Engineer: The binder covers a patch of helix, strand and loop on a YlxR domain-containing protein from Propionibacteriales.

The target is: MDSLLGDTRHEDGPVRTCVGCRQRATKRELLRVVARSDSDDQDASWSVEPDPTGSAAGRGAHLHPTDTCLALAERSRAFARALRHDVRGRGVLRLDRLREHLAARTTTN

The starting nanobody, numbered sequentially along its chain, is: QVQLQESGGGLVQAGGSLRLSCAASGSTVSSNVMTWYRQAPGKQREWVATMLVDGELSYASSVEGRFTLSRDNAKNTVYLQMNSLKPEDTAVYYCNLVKGVTEYWGQGTQVTVSS

Here is the predicted structure of the unmutated complex.
């Protein structure tokens, strides 16, 4: 147990890459997202769901919680690629819930 | 402190071209994500184009094929070449630098496209 000064999180913790801007950042700075189906896995509507606690099962991707990085990820189809949705289906990943989540963060700031 | 200065705006007839510049100080354009936004009167700010650190480019569908980003690292400057301009491209164009979760903005440069 490395308890150098009590809280031993090393310099902002683990690092991930933002799927929008592709810059490295700590997980603390990034929002984890997952793909979620609304129903059975046949013709289901899929959406990118925010996972702010990091506890959701499945493959995740990380994103700066900014409008710029959301726009970048959407235009590059980064969510489908990072969440392996291209392999499972050709459908559009809906971003409604992620957009709502980001809007709520801006409002509560 | 990061500062961004846009220039190159002006009045141009439809079908014409302009090149916008965004000169940065206090941080380097090659180390950060550089973005152009625009805002027309009475509308929300709209994403236009982004250059990632590795030089990869991404464009809004409304401008793809007409606008081109480029960078001059020695001058610490990003350019937006705008061709085949339309009246709907009329807006104040803002340069944006993203460093972590912080966004830095220039003051904007007016582009007016007359029909």
């Amino acid at each position: 147990m490395d308890s150098l000064l009590g809280d031993t999180r090393h310099e902002d913790g683990p690092v991930r890459t933002c799927v929008g801007c592709r810059q490295r950042a700590t997980k603390r700075e990034l929002l984890r997202v997952v793909a979620r189906s609304d129903s059975d896995d046949q013709d289901a509507s899929w959406s990118v769901e925010p996972d702010p606690t990091g506890s959701a099962a499945g493959r995740g991707a990380h994103l700066h919680p900014t409008d710029t990085c959301l726009a970048l990820a959407e235009r590059s189809r980064a969510f489908a690629r990072a969440l392996r949705h291209d392999v499972r289906g050709r459908g559009v990943l809906r971003l409604d819930r992620l957009r709502e989540h980001l809007a709520a963060r801006t409002t509560t700031n | 402190q990061v500062q961004l200065q846009e220039s190159g705006g002006g009045l141009v007839q439809a079908g014409g071209s302009l090149r916008l510049s965004c000169a940065a100080s206090g941080s380097t354009v090659s180390s950060n994500v550089m973005t152009w936004y625009r805002q027309a009167p009475g509308k929300q700010r709209e994403w236009v184009a982004t250059m990632l650190v590795d030089g990869e480019l991404s464009y809004a569908s409304s401008v793809e094929g007409r606008f081109t980003l480029s960078r001059d690292n020695a001058k610490n400057t990003v350019y937006l070449q705008m061709n085949s301009l339309k009246p709907e491209d009329t807006a104040v164009y803002y340069c944006n630098l993203v460093k972590g979760v912080t966004e830095y903005w220039g003051q904007g440069t007016q582009v007016t496209v007359s029909s």

Analyst: Every structure and outcome here is computed, not measured. The binder's CDR2 meets target C21, R22, Q23 and L72, while its framework and CDR3 meet the helix around T68.

Engineer: Could S31→R in CDR1 with G100→T in CDR3 give a tighter hold?

Analyst: No, the predicted hold is looser, with no reliable pose. S31 has no steady contact, but G100 hydrogen-bonds through its backbone to target H64. Threonine may restrict that backbone, though either replacement could be responsible.

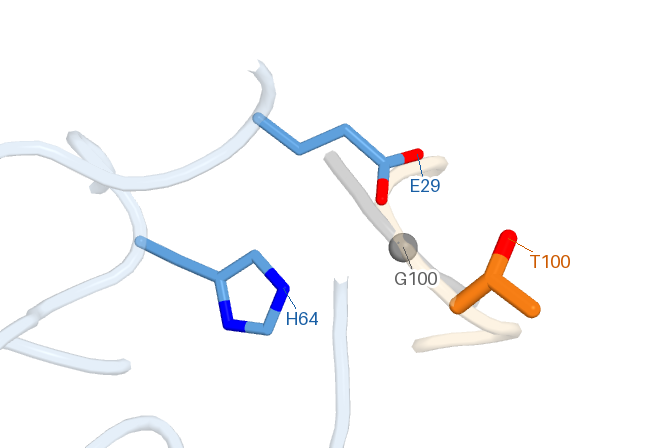
G100→T near target E29 and H64, with the old side chain gray, the new one orange and target residues blue. Only one of the repeated predictions is pictured each time, with dashes for its possible hydrogen bonds; the text goes by what most predictions agree on, which may be fewer bonds.

Engineer: Do N32→M in CDR1 and Y59→Q in CDR2 make it stick better?

Analyst: No, predicted binding stays roughly where it is. M32 grazes target Q23, where N32 has no steady contact. Y59 brushes target R75, and Q59 makes a backbone hydrogen bond to it, without evident benefit.

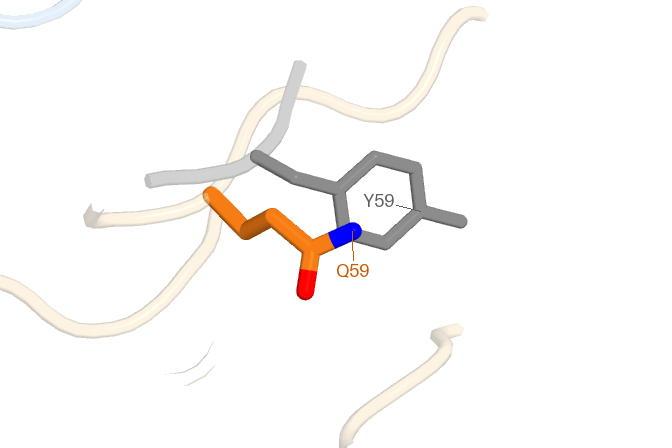
Y59→Q, with no target residue close enough to draw.

Engineer: Is the D54→Y variant, in CDR2, predicted to bind more strongly?

Analyst: No, it appears weaker, and its placement is uncertain. D54 forms a salt bridge with target R22. Neutral tyrosine cannot, which probably explains the loss.

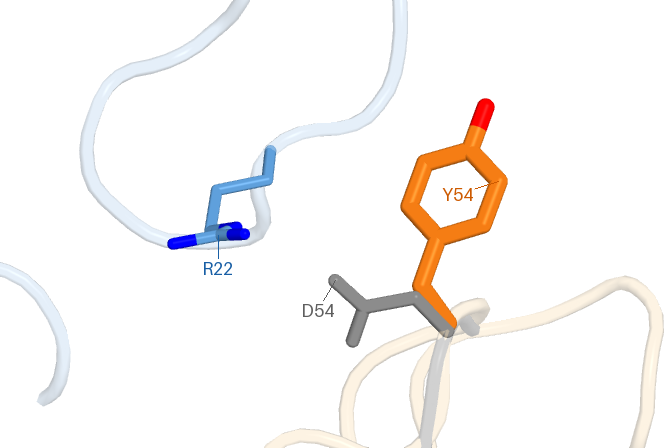
D54→Y overlaid on the parent's pose, beside target R22.

Engineer: Summarise the consequence of T50→R with S58→A, both in CDR2.

Analyst: Reduced binding is predicted, without a dependable pose. T50 rests against target L72, and S58 skims L72 and R75. A long, positive arginine may fit poorly there, but the two effects are not separated.

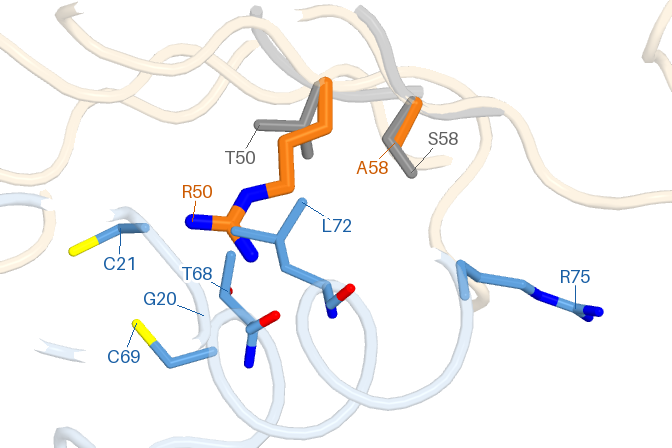
T50→R and S58→A overlaid on the parent's pose, near target T68, L72 and R75.

Engineer: Does T50→V alone gain or lose affinity?

Analyst: It loses predicted affinity, again with no settled pose. Valine resembles threonine in shape and should suit target L72, so that contact does not explain it. The hydroxyl, missing from both replacements, may matter.

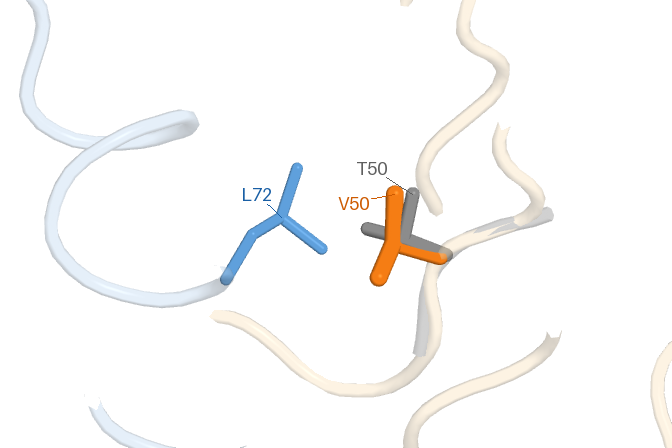
T50→V overlaid on the parent's pose, beside target L72.

Engineer: Estimate whether L52→F in CDR2 improves, impairs or maintains binding.

Analyst: It likely improves it greatly. Leucine lies against target C21 and L72; phenylalanine reaches R22, L72 and S76, plausibly filling the space between strand and helix better. The binder shifts: its N32 gains a hydrogen bond to Q23, V33 meets L72, and Y37 trades its bond to T68 for one to R75. Its T35 leaves T68, and W47 leaves A71. This becomes the parent sequence.

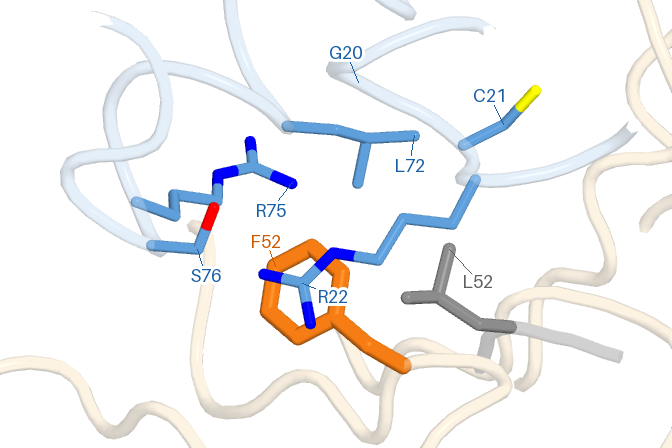
L52→F among target C21, R22, L72 and S76.

Engineer: Could F52→S tighten the hold?

Analyst: No, the modelled hold is far looser, with no trustworthy pose. Small, polar serine presumably leaves empty the space the ring fills against target R22, L72 and S76.

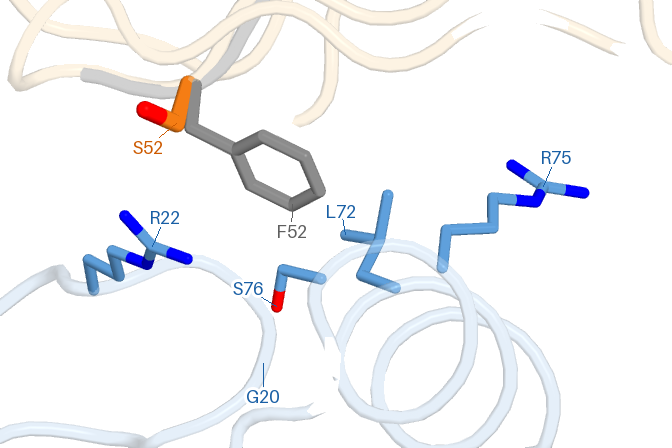
F52→S overlaid on the parent's pose, near target R22, L72 and S76.

Engineer: Does F52→H, with K99→L in CDR3, help it stick?

Analyst: No, computed binding is much worse, and the pose is unresolved. K99 only grazes target Q23, so I suspect the smaller, more polar histidine ring against L72, although the pair leaves that unproven.

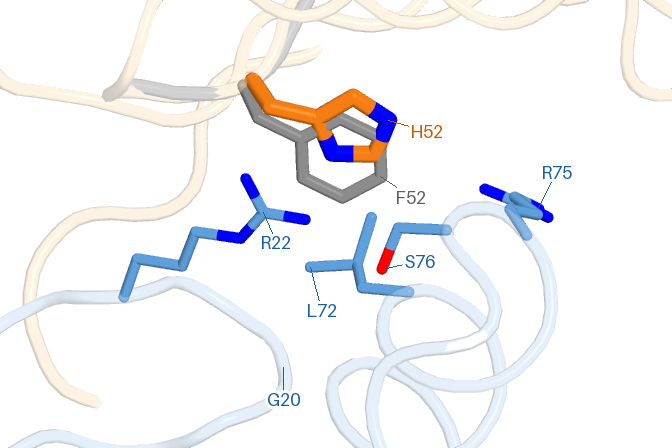
F52→H overlaid on the parent's pose, near target R22, L72 and S76.

Engineer: Is V98→P in CDR3 predicted to bind more strongly?

Analyst: No, it appears far weaker. Both side chains touch target T68, but the binder moves. Its T50 gains contact with L72, while the N32–Q23, V33–L72 and Y37–R75 contacts disappear. Proline's rigid backbone may reshape the loop.

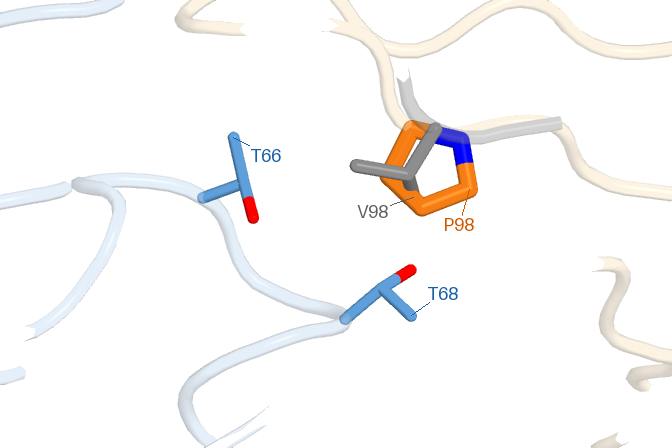
V98→P near target T66 and T68, with the old binder overlaid on the new pose.

Engineer: What is the consequence of V98→L with G100→M?

Analyst: Sharply reduced binding, by prediction. Binder residue 98 moves from target T68 to C21. G100's backbone bonds to Q23 in the parent sequence, whereas M100 merely brushes E29 and H64. The pose shifts, restoring binder Y37's bond to T68 but breaking those from S31 and N32 to Q23. Losing glycine may be the cause, though it is not isolated.

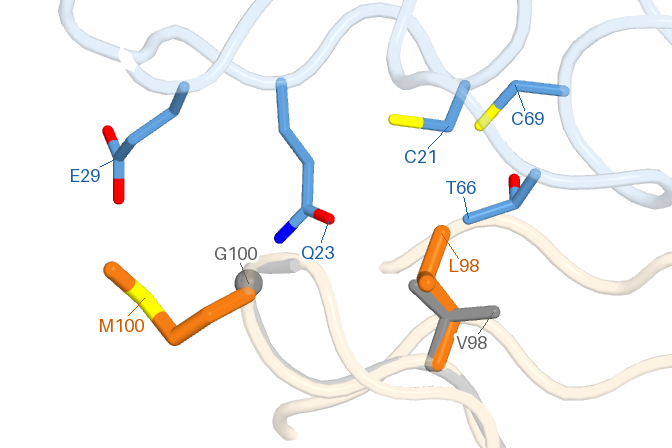
V98→L and G100→M near target C21, Q23 and E29, with the old binder overlaid on the new pose.

Engineer: Does S58→L with K99→R gain or lose affinity?

Analyst: It gains predicted affinity. S58 touches target R75 and hydrogen-bonds to its backbone; leucine gives up that bond but lies against both R75 and S76. R99, like lysine, only skims Q23. Broader packing on the helix is a plausible reason, though credit stays with the pair. Both enter the parent sequence.

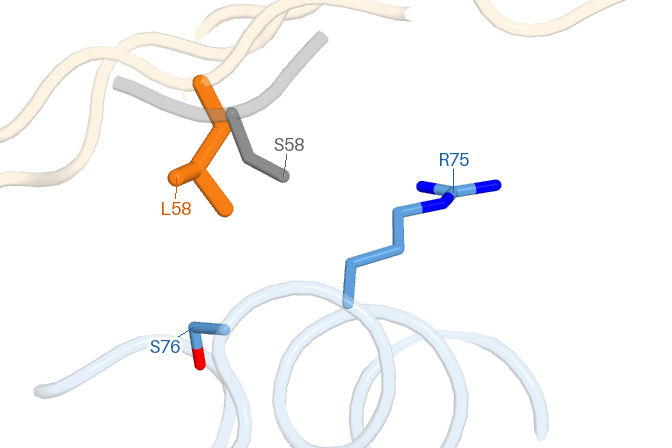
S58→L beside target R75 and S76.

Engineer: What is your estimate for E56→F in CDR2 with V98→L?

Analyst: It likely improves binding. F56 replaces a salt bridge to target R22 with packing, which suits a ring beside arginine's flat, charged end. L98 keeps contact with T68. Binder V33 trades L72 for Q23, F52 adds C21, and S31 and N32 lose their bonds to Q23. Neither replacement earns sole credit, but leucine is evidently tolerable here, adding suspicion to the earlier G100→M. Both are carried forward.

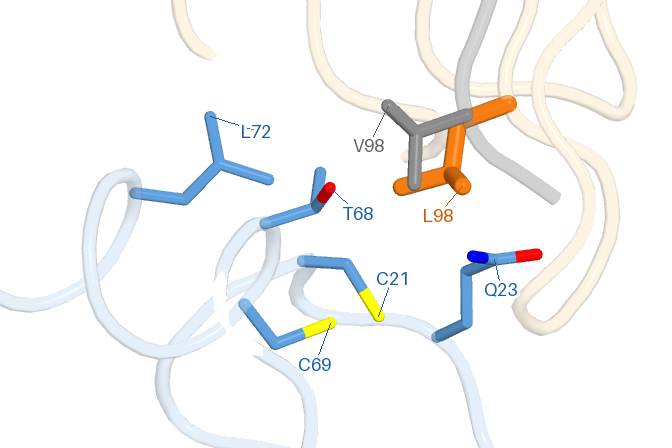
V98→L among target C21, Q23, T68 and L72.

Engineer: Could L98→E give a tighter hold?

Analyst: No, a much looser one is predicted. Glutamate still touches target T68 and adds a backbone hydrogen bond to Q23, while binder T50 gains L72. Partly burying a charge without a partner may cost more than those contacts return.

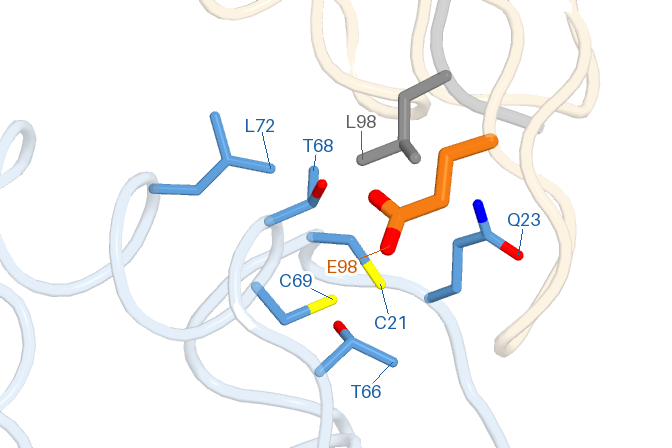
L98→E among target C21, Q23, T68 and L72.

Engineer: Does L58→I make it stick better?

Analyst: No, modelled binding is about the same. Both lie against target R75 and S76, suggesting that this spot accepts either branching pattern. Leucine stays.

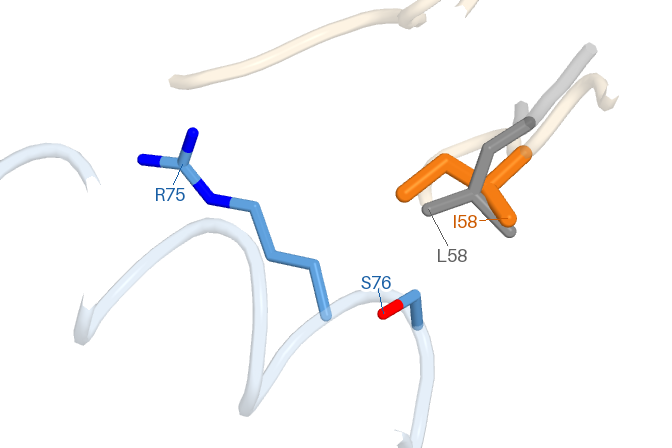
L58→I beside target R75 and S76.

Engineer: Is F56→W predicted to bind more strongly?

Analyst: No, it appears comparable. Tryptophan keeps the contact with target R22 and also reaches S76, but the smaller ring seems sufficient. Phenylalanine stays.

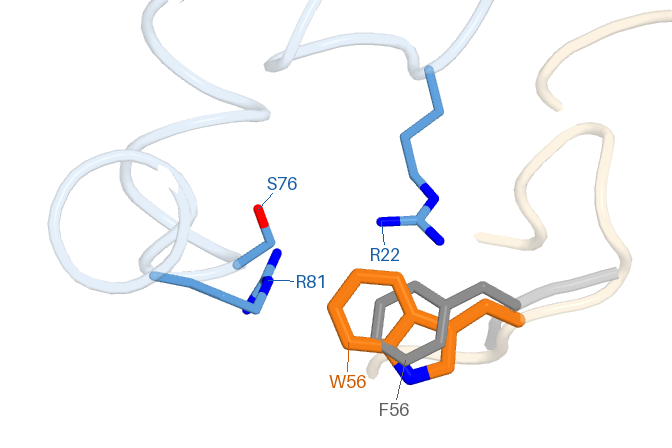
F56→W near target R22, S76 and R81.

Engineer: Summarise the consequence of F52→L with F56→H.

Analyst: Greatly reduced binding is expected. L52 keeps target C21 but loses R22 and L72, and H56 lets go of R22. The binder shifts toward contacts between its Y37 and T68 and its W47 and A71, losing the D54–R22 salt bridge and the G100–Q23 bond. The earlier comparison at binder position 52 implicates leucine; histidine's share is unclear.

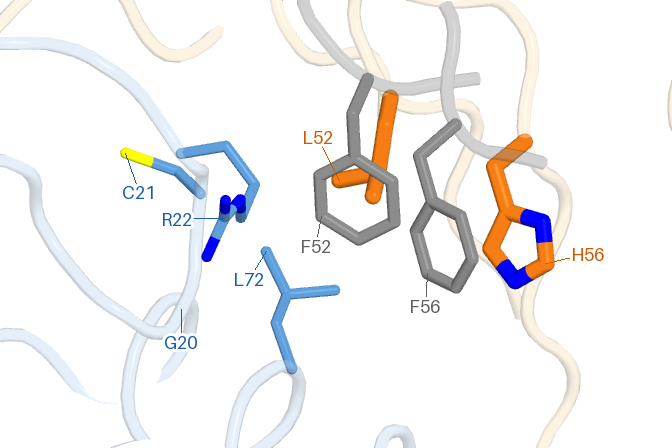
F52→L and F56→H near target C21, R22 and L72.

Engineer: Which design is best overall?

Analyst: The one carrying L52→F, E56→F, S58→L, V98→L and K99→R. It is predicted to bind far better than the start, with a confidently modelled interface.

Its sequence is: QVQLQESGGGLVQAGGSLRLSCAASGSTVSSNVMTWYRQAPGKQREWVATMFVDGFLLYASSVEGRFTLSRDNAKNTVYLQMNSLKPEDTAVYYCNLLRGVTEYWGQGTQVTVSS

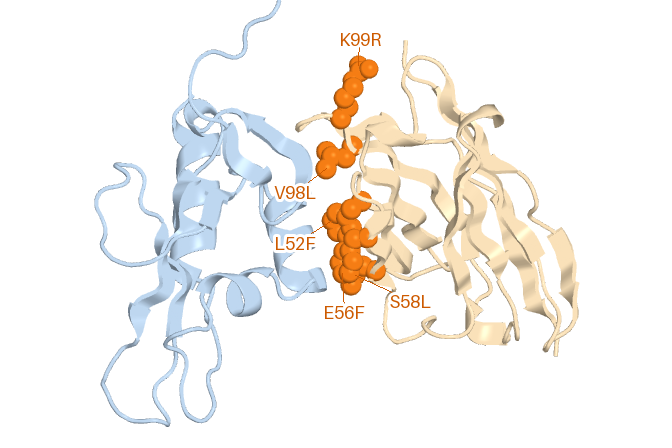
The final complex, with the target pale blue, the binder pale orange and side chains that differ from the start as orange spheres.

Engineer: What does this target want from a binder?

Analyst: The predictions favor phenylalanine at binder position 52, against target C21, R22 and L72. Target R22 also takes a salt bridge from binder D54 and packing from phenylalanine or tryptophan at 56. Leucine or isoleucine at binder 58 covers target R75 and S76, and leucine at 98 suits T68. Binder G100 bonds through its backbone to target Q23. In support, binder V33 meets target C21 and Q23, W47 meets R75, V101 meets H64 and T66, and E103 hydrogen-bonds to T68.

In the binder, the predictions argue against smaller or polar residues at 52, tyrosine at 54, proline or glutamate at 98 and valine in place of T50. Less certainly, since those replacements come in pairs, they also disfavor arginine at 50 and giving up G100.